A binder for a site made mostly of exposed helix has to grip a curved surface on which nonpolar side chains sit among charged ones. It must shield the former from water without leaving the latter buried and unpaired. Here the site belongs to a viral protein containing a putative catalytic core domain of the NTP pyrophosphohydrolase MazG, and the binder is a 90-residue minibinder. All structures and binding changes come from a computational model, and none is measured.

Target sequence: MIDDVKIDMTSSFNASMAVPPRSMGFVMGKLMEEVGEFAKSLNQPERCDERPVGEAADIMNCVCDMLYLQYKEDYPKLSETQIVDLIKTELNFQLNLKAEKWMIKACTK

Starting binder: MNAADLSDDELELLAAQLMREGVAAKGGGHSEASIREDARFIVEALPEVDERGHQQIIGYLRKYFGFSEENLEIFRQRFAQNEAKREAAQ

The predicted pose of the binder on its target:
């Protein structure tokens, strides 16, 4: 069992706070593009300049940006910093919860 | 109550009620829809898992829903019943 694995999304959320307004639809389009590039980097690495981990980072940044946009809509009275803290808390909870459910499923006979 | 005599539907309702009690004691954090989904997931998984999976289920119920040892014993009894049936069928 590994202990203390953390991924630092600080720069990603700083970018989300700094960049001009954008629609959820625009960021969804970017996410789908990055998912395609990630699949290509794994299936056809000889045709890609970027390593799979780079494409994975693009995906994670897009997902966090979409959460940022959604939380701003859902919590219009919170400051940007409060929104990011809330996303951090709730996303960490959901990641751990869903991973533990996945572990249970992996233990089927 | 003897958990070994409950139907899967009855166990699911009991699991959901115990989960609601645990979430309420912790001050929330799960929606009613999430609780219903988790109760169904646990009841469906319990007959399908090995001993490691059983321990994962017990840990999950204790960690996220605060099940007492008395309430966890209900699920241990059901797992033991399922194991006995499986061994008898081999």
């Amino acid at each position: 069992m590994i202990d203390d694995v953390k991924i630092d999304m600080t720069s990603s959320f700083n970018a989300s706070m700094a960049v001009p307004p954008r629609s959820m639809g625009f960021v969804m389009g970017k996410l789908m593009e990055e998912v395609g590039e990630f699949a290509k980097s794994l299936n056809q690495p000889e045709r890609c300049d970027e390593r799979p981990v780079g494409e994975a980072a693009d995906i994670m940044n897009c997902v966090c940006d979409m959460l940022y946009l959604q939380y701003k809509e859902d919590y219009p009275k919170l400051s940007e910093t409060q929104i990011v803290d809330l996303i951090k808390t709730e996303l960490n909870f959901q990641l751990n919860l869903k991973a533990e459910k996945w572990m249970i499923k992996a233990c089927t006979k | 109550m003897n958990a070994a005599d409950l139907s899967d539907d009855e166990l699911e309702l009991l699991a959901a009620q115990l989960m609601r009690e645990g979430v309420a004691a912790k001050g929330g954090g799960h929606s009613e829809a999430s609780i219903r989904e988790d109760a169904r997931f646990i009841v469906e998984a319990l007959p399908e898992v090995d001993e490691r999976g059983h321990q994962q289920i017990i840990g999950y119920l204790r960690k996220y829903f605060g099940f007492s040892e008395e309430n966890l014993e209900i699920f241990r009894q059901r797992f033991a019943q399922n194991e006995a049936k499986r061994e008898a069928a081999q």

## Trial 1: Q56L

Binder Gln56, in helix 3, becomes leucine. The start has no reliable pose, so the glutamine's contacts are unknown. The short version for Q56L: likely far better binding. Leu56 rests against target Met103 and Ile104, probably supplying a nonpolar anchor that the amide cannot. The swap is kept.

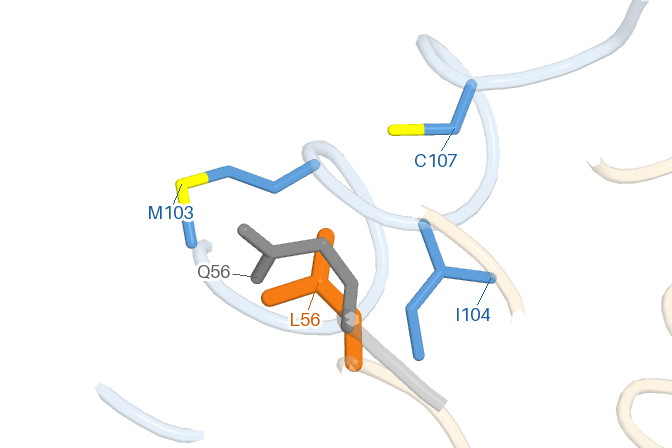
Q56L beside target Met103, Ile104 and Cys107, with the old side chain gray, the new one orange and target residues blue. The close-ups each come from a single predicted structure, whose polar contacts are dashed; the discussion ignores those that don't recur across predictions.

## Trial 2: H30W

Binder His30, a loop residue touching target Phe93, becomes tryptophan. Against the best design so far, the computed outcome is negative for binding. Trp30 meets target Leu97 instead, suggesting that the larger ring does not fit where histidine sits. His30 stays.

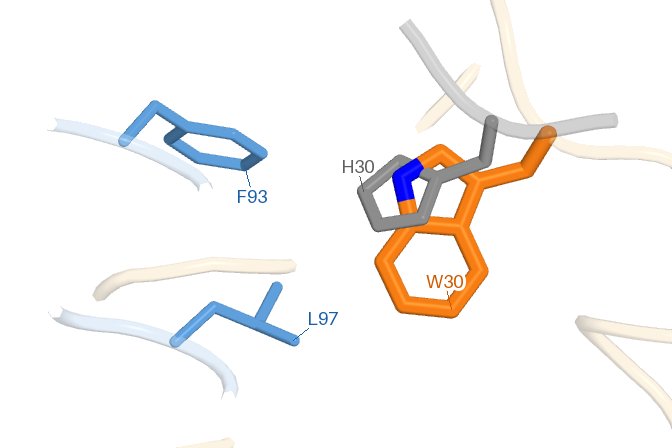
H30W with target Phe93 and Leu97.

## Trial 3: D50L

Leucine replaces binder Asp50, a loop residue that touches target Cys107 and shares a backbone hydrogen bond with it. The modelled interface is likely worse than that of the best design so far. Leu50 only grazes that cysteine, and the pose shifts, costing contacts that include binder Leu56 with target Ile104. A bulky nonpolar group may unsettle this loop, and the swap is dropped.

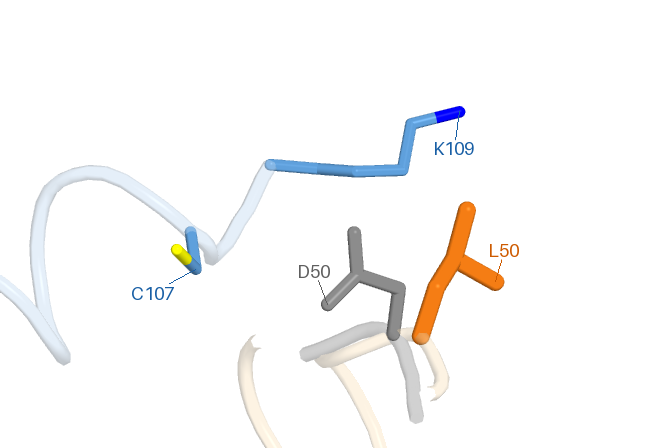
D50L with target Cys107 and Lys109.

## Trial 4: L56W

Binder Leu56, lying against target Met103 and Ile104, becomes tryptophan. Predicted affinity decreases sharply relative to the best design so far. No dependable pose remains, perhaps because the indole is too large for the space. Leu56 stays.

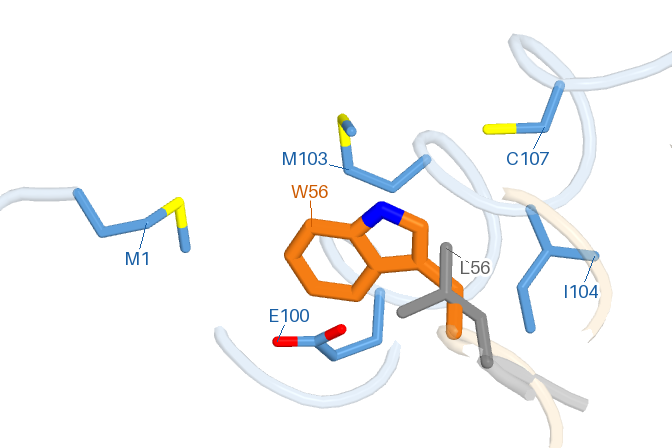
L56W with target Met1, Glu100, Met103, Ile104 and Cys107.

## Trial 5: K26D

This swap reverses the charge of binder Lys26, a helix 1 residue with no lasting target contact. K26D presumably leaves predicted binding on par with the best design so far. Asp26 also finds no partner, which may explain the indifference, although binder Glu48 gains contact with target Thr108. The swap is not kept.

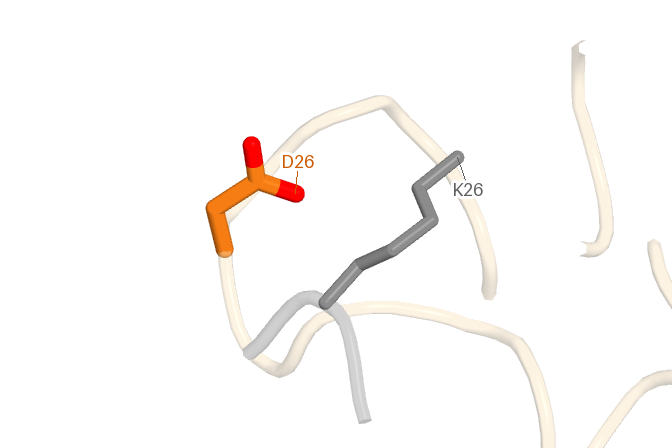
K26D, with the old binder laid onto the new pose and no target residue near enough to draw.

## Trial 6: F41Q and Y60Q

Two binder aromatics become glutamine. Phe41 in helix 2 touches target Lys101, Ile104 and Lys105, while Tyr60 in helix 3 touches target Leu97, Lys101 and Ile104. In short, the prediction is worse binding.

Gln41 hydrogen-bonds to target Lys101, Gln60 retains only target Leu97, and the salt bridge from binder Lys63 to target Glu100 disappears. Lost nonpolar packing plausibly outweighs contacts gained elsewhere, but the swaps' effects cannot be separated. Neither is kept.

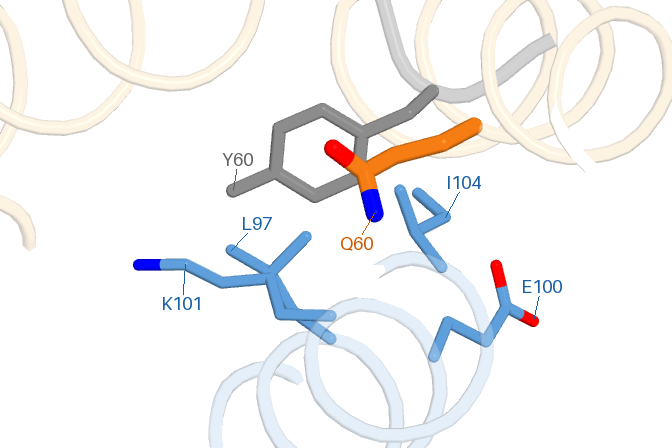
Y60Q with target Leu97, Glu100, Lys101 and Ile104.

## Trial 7: G28I

Binder Gly28, in a loop and without a consistent target contact, becomes isoleucine. Compared with the best design so far, the computed effect on binding is positive.

Ile28 settles against target Phe93. Nearby, the binder's Gly29 backbone hydrogen-bonds to target Glu90, and its His30 to target Gln94. Covering the aromatic ring probably helps seat the whole loop, offsetting the polar links that binder Lys63 and Tyr64 lose with target Glu100. G28I is carried forward with Q56L.

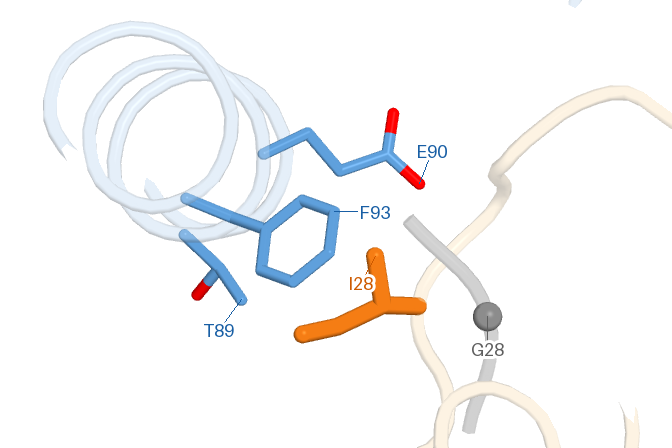
G28I with target Thr89, Glu90 and Phe93, the old binder laid onto the new pose.

## Trial 8: I57Y and F65L

Both swaps fall in binder helix 3, where Ile57 touches target Ile104 and Phe65 touches target Phe93 and Leu97. The predicted interface is far worse than that of the best design so far. The binder can no longer be placed with confidence. Tyrosine may crowd one spot, or leucine may underfill the other, and both are dropped.

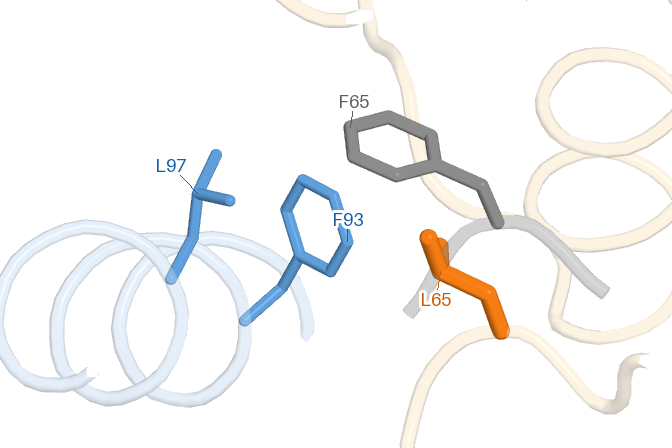
F65L with target Phe93 and Leu97.

## Trial 9: D50N

Binder Asp50, now touching target Lys109 and still backbone-bonded to target Cys107, becomes asparagine. Predicted affinity is roughly maintained relative to the best design so far. Asn50 keeps that bond and adds another to the cysteine's backbone, while binder Val49 loses contact with the cysteine. The negative charge seems dispensable, but the swap is not adopted.

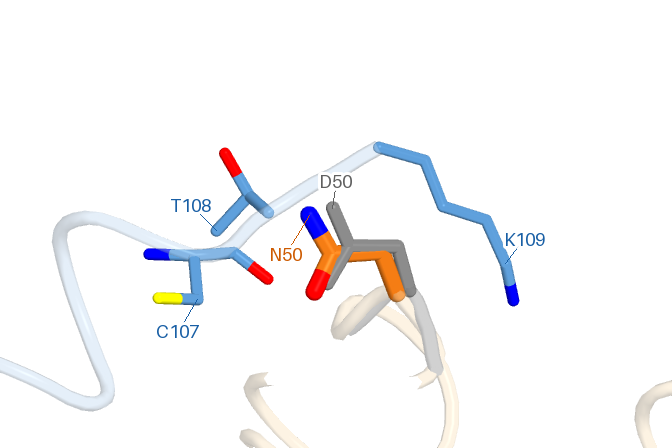
D50N with target Cys107, Thr108 and Lys109.

## Trial 10: E48R

Arginine replaces binder Glu48 in helix 2, whose backbone hydrogen-bonds to that of target Lys109. In expected binding, the variant is about level with the best design so far. Arg48 preserves the bond and touches target Thr108, although neighbouring backbone bonds are lost. A main-chain contact plausibly cares little about side-chain charge. Glu48 stays.

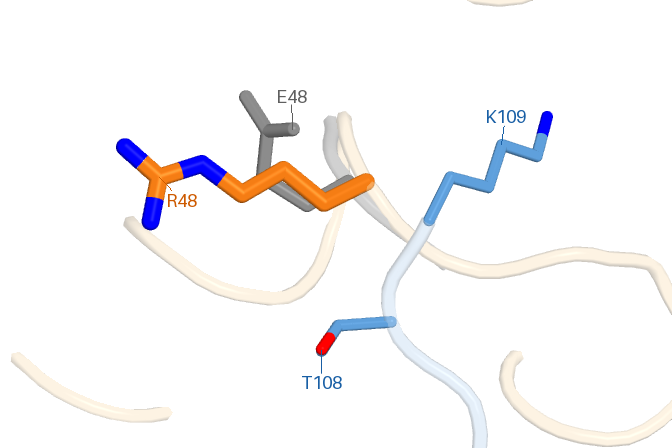
E48R with target Thr108 and Lys109.

## Trial 11: D50M and L56E

Binder Asp50, which contacts target Cys107 and Lys109, becomes methionine, and binder Leu56, against target Met103 and Ile104, becomes glutamate. The short version: binding is predicted to be far worse. No trustworthy pose emerges. Burying a carboxylate on a nonpolar patch is a likely cost, though the methionine may contribute too. Neither swap is kept.

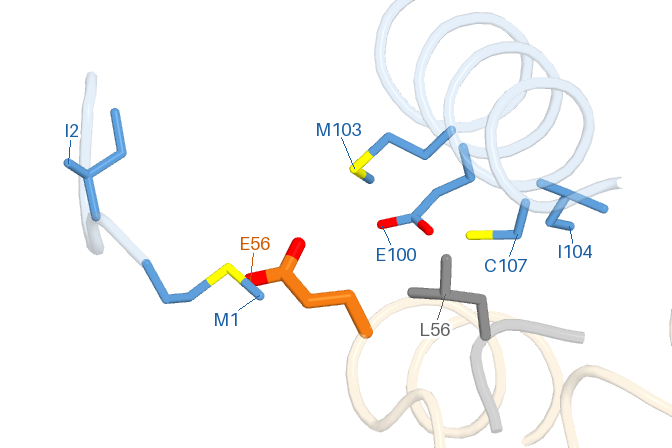
L56E, laid onto the earlier design's pose, with target Met1, Ile2, Glu100, Met103, Ile104 and Cys107.

## Trial 12: F41L

Binder Phe41, spanning target Lys101, Ile104 and Lys105, becomes leucine. Computed against the best design so far, the outcome is negative for binding. Leu41 reaches both lysines but misses the isoleucine. The salt bridge from binder Glu37 to target Lys101 also goes, as do backbone bonds to target Cys107 and Lys109. The broad ring seems to cover this patch better, and Phe41 stays.

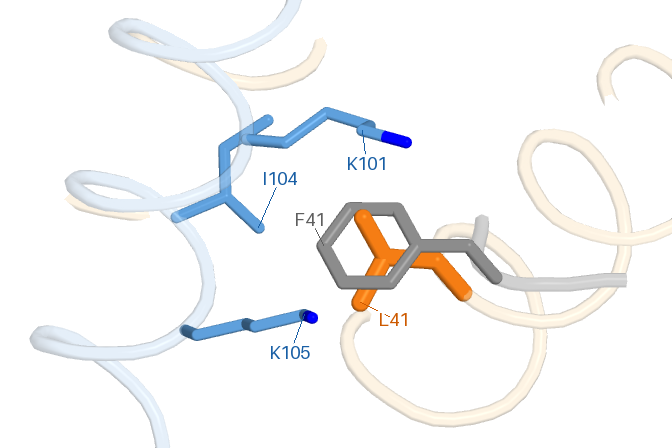
F41L with target Lys101, Ile104 and Lys105.

## Trial 13: G53Y

Binder Gly53 in helix 3, which just brushes target Cys107, becomes tyrosine. The modelled interface is likely much poorer than that of the best design so far. The variant has no reliable pose, suggesting that the chains approach too closely here to admit a large ring. Gly53 stays.

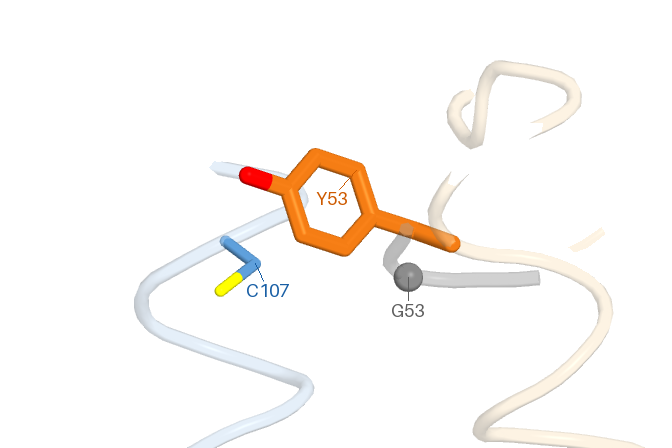
G53Y with target Cys107.

## Trial 14: V49Q and G53I

Binder Val49, a loop residue that touches target Cys107 and bonds through its backbone to target Lys109, becomes glutamine. Binder Gly53, skimming the same cysteine, becomes isoleucine. Predicted affinity decreases from that of the best design so far.

Ile53 packs against the cysteine, but Gln49 has no stable contact, and binder Glu48 and Asp50 lose their backbone bonds to the target. Added bulk, the loss of valine or both may loosen the loop. Both swaps are dropped.

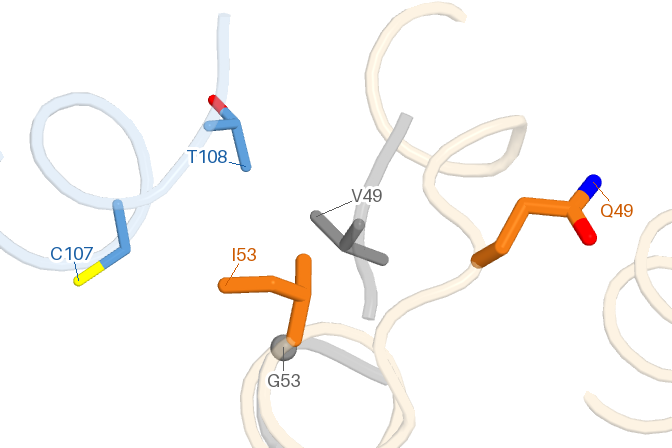
V49Q and G53I with target Cys107 and Thr108, the old binder laid onto the new pose.

## Trial 15: D50G and Y60S

Binder Asp50, contacting target Cys107 and Lys109, becomes glycine. Binder Tyr60, lying across target Leu97, Glu100, Lys101 and Ile104, becomes serine. In predicted binding, the pair makes the binder superior to the best design so far.

Gly50 only brushes target Cys107, and Ser60 scarcely reaches target Glu100 and Ile104. Binder Val23 gains contact with target Phe93, but other links vanish, including the salt bridge from binder Glu37 to target Lys101. These contacts do not readily explain the gain, and neither swap can be credited alone. Both are kept.

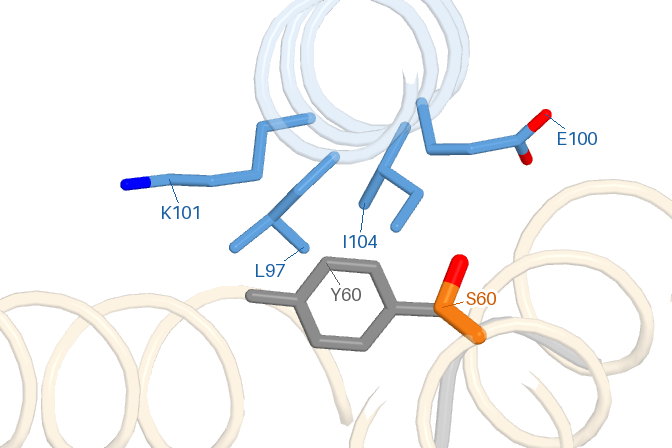
Y60S with target Leu97, Glu100, Lys101 and Ile104.

## Trial 16: Y64N

Binder Tyr64 in helix 3, touching target Phe93 and Asn96, becomes asparagine. In brief, predicted binding is about the same. Asn64 retains target Phe93 and hydrogen-bonds to target Glu100, which also regains its salt bridge with binder Lys63. Polar gains may balance the lost packing. Tyr64 stays.

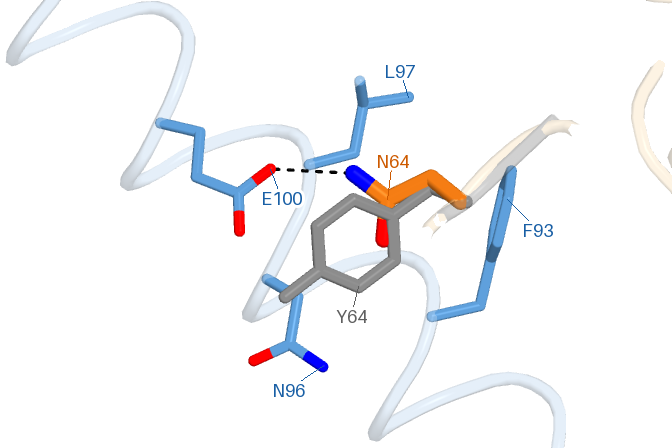
Y64N with target Phe93, Asn96, Leu97 and Glu100.

## The resulting design

The best design overall comes from trial 15 and carries G28I, D50G, Q56L and Y60S. Its interface is modelled with confidence, and it is predicted to bind far better than the start.

Final binder: MNAADLSDDELELLAAQLMREGVAAKGIGHSEASIREDARFIVEALPEVGERGHQLIIGSLRKYFGFSEENLEIFRQRFAQNEAKREAAQ

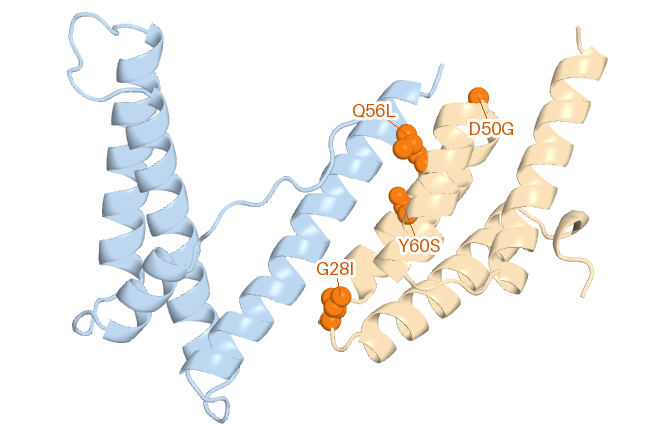
The whole final complex, with the target pale blue, the binder pale orange and side chains that differ from the start as orange spheres.

## What this target wants

The predictions favor close nonpolar cover of two patches on the target helix. Around target Met103 and Ile104, that means leucine at binder position 56 and phenylalanine at 41, accompanied by Ile57. Around target Phe93 and Leu97, it means isoleucine at binder position 28 and histidine at 30, alongside Val23 and Phe65. Polar links border these patches, from binder Gly29, His30 and Asp38 to target Glu90, Gln94 and Lys101, respectively.

Near target Cys107, the favored binder keeps Val49 and Gly53, with a small or polar residue at 50. Its Gly50 and Ser60 are supported only as a pair, while positions 26, 48 and 64 tolerate the swaps tried. The predictions argue against oversized rings at binder positions 30, 53 and 56, leucine at 50, smaller side chains at 41, and polar or charged groups at 56.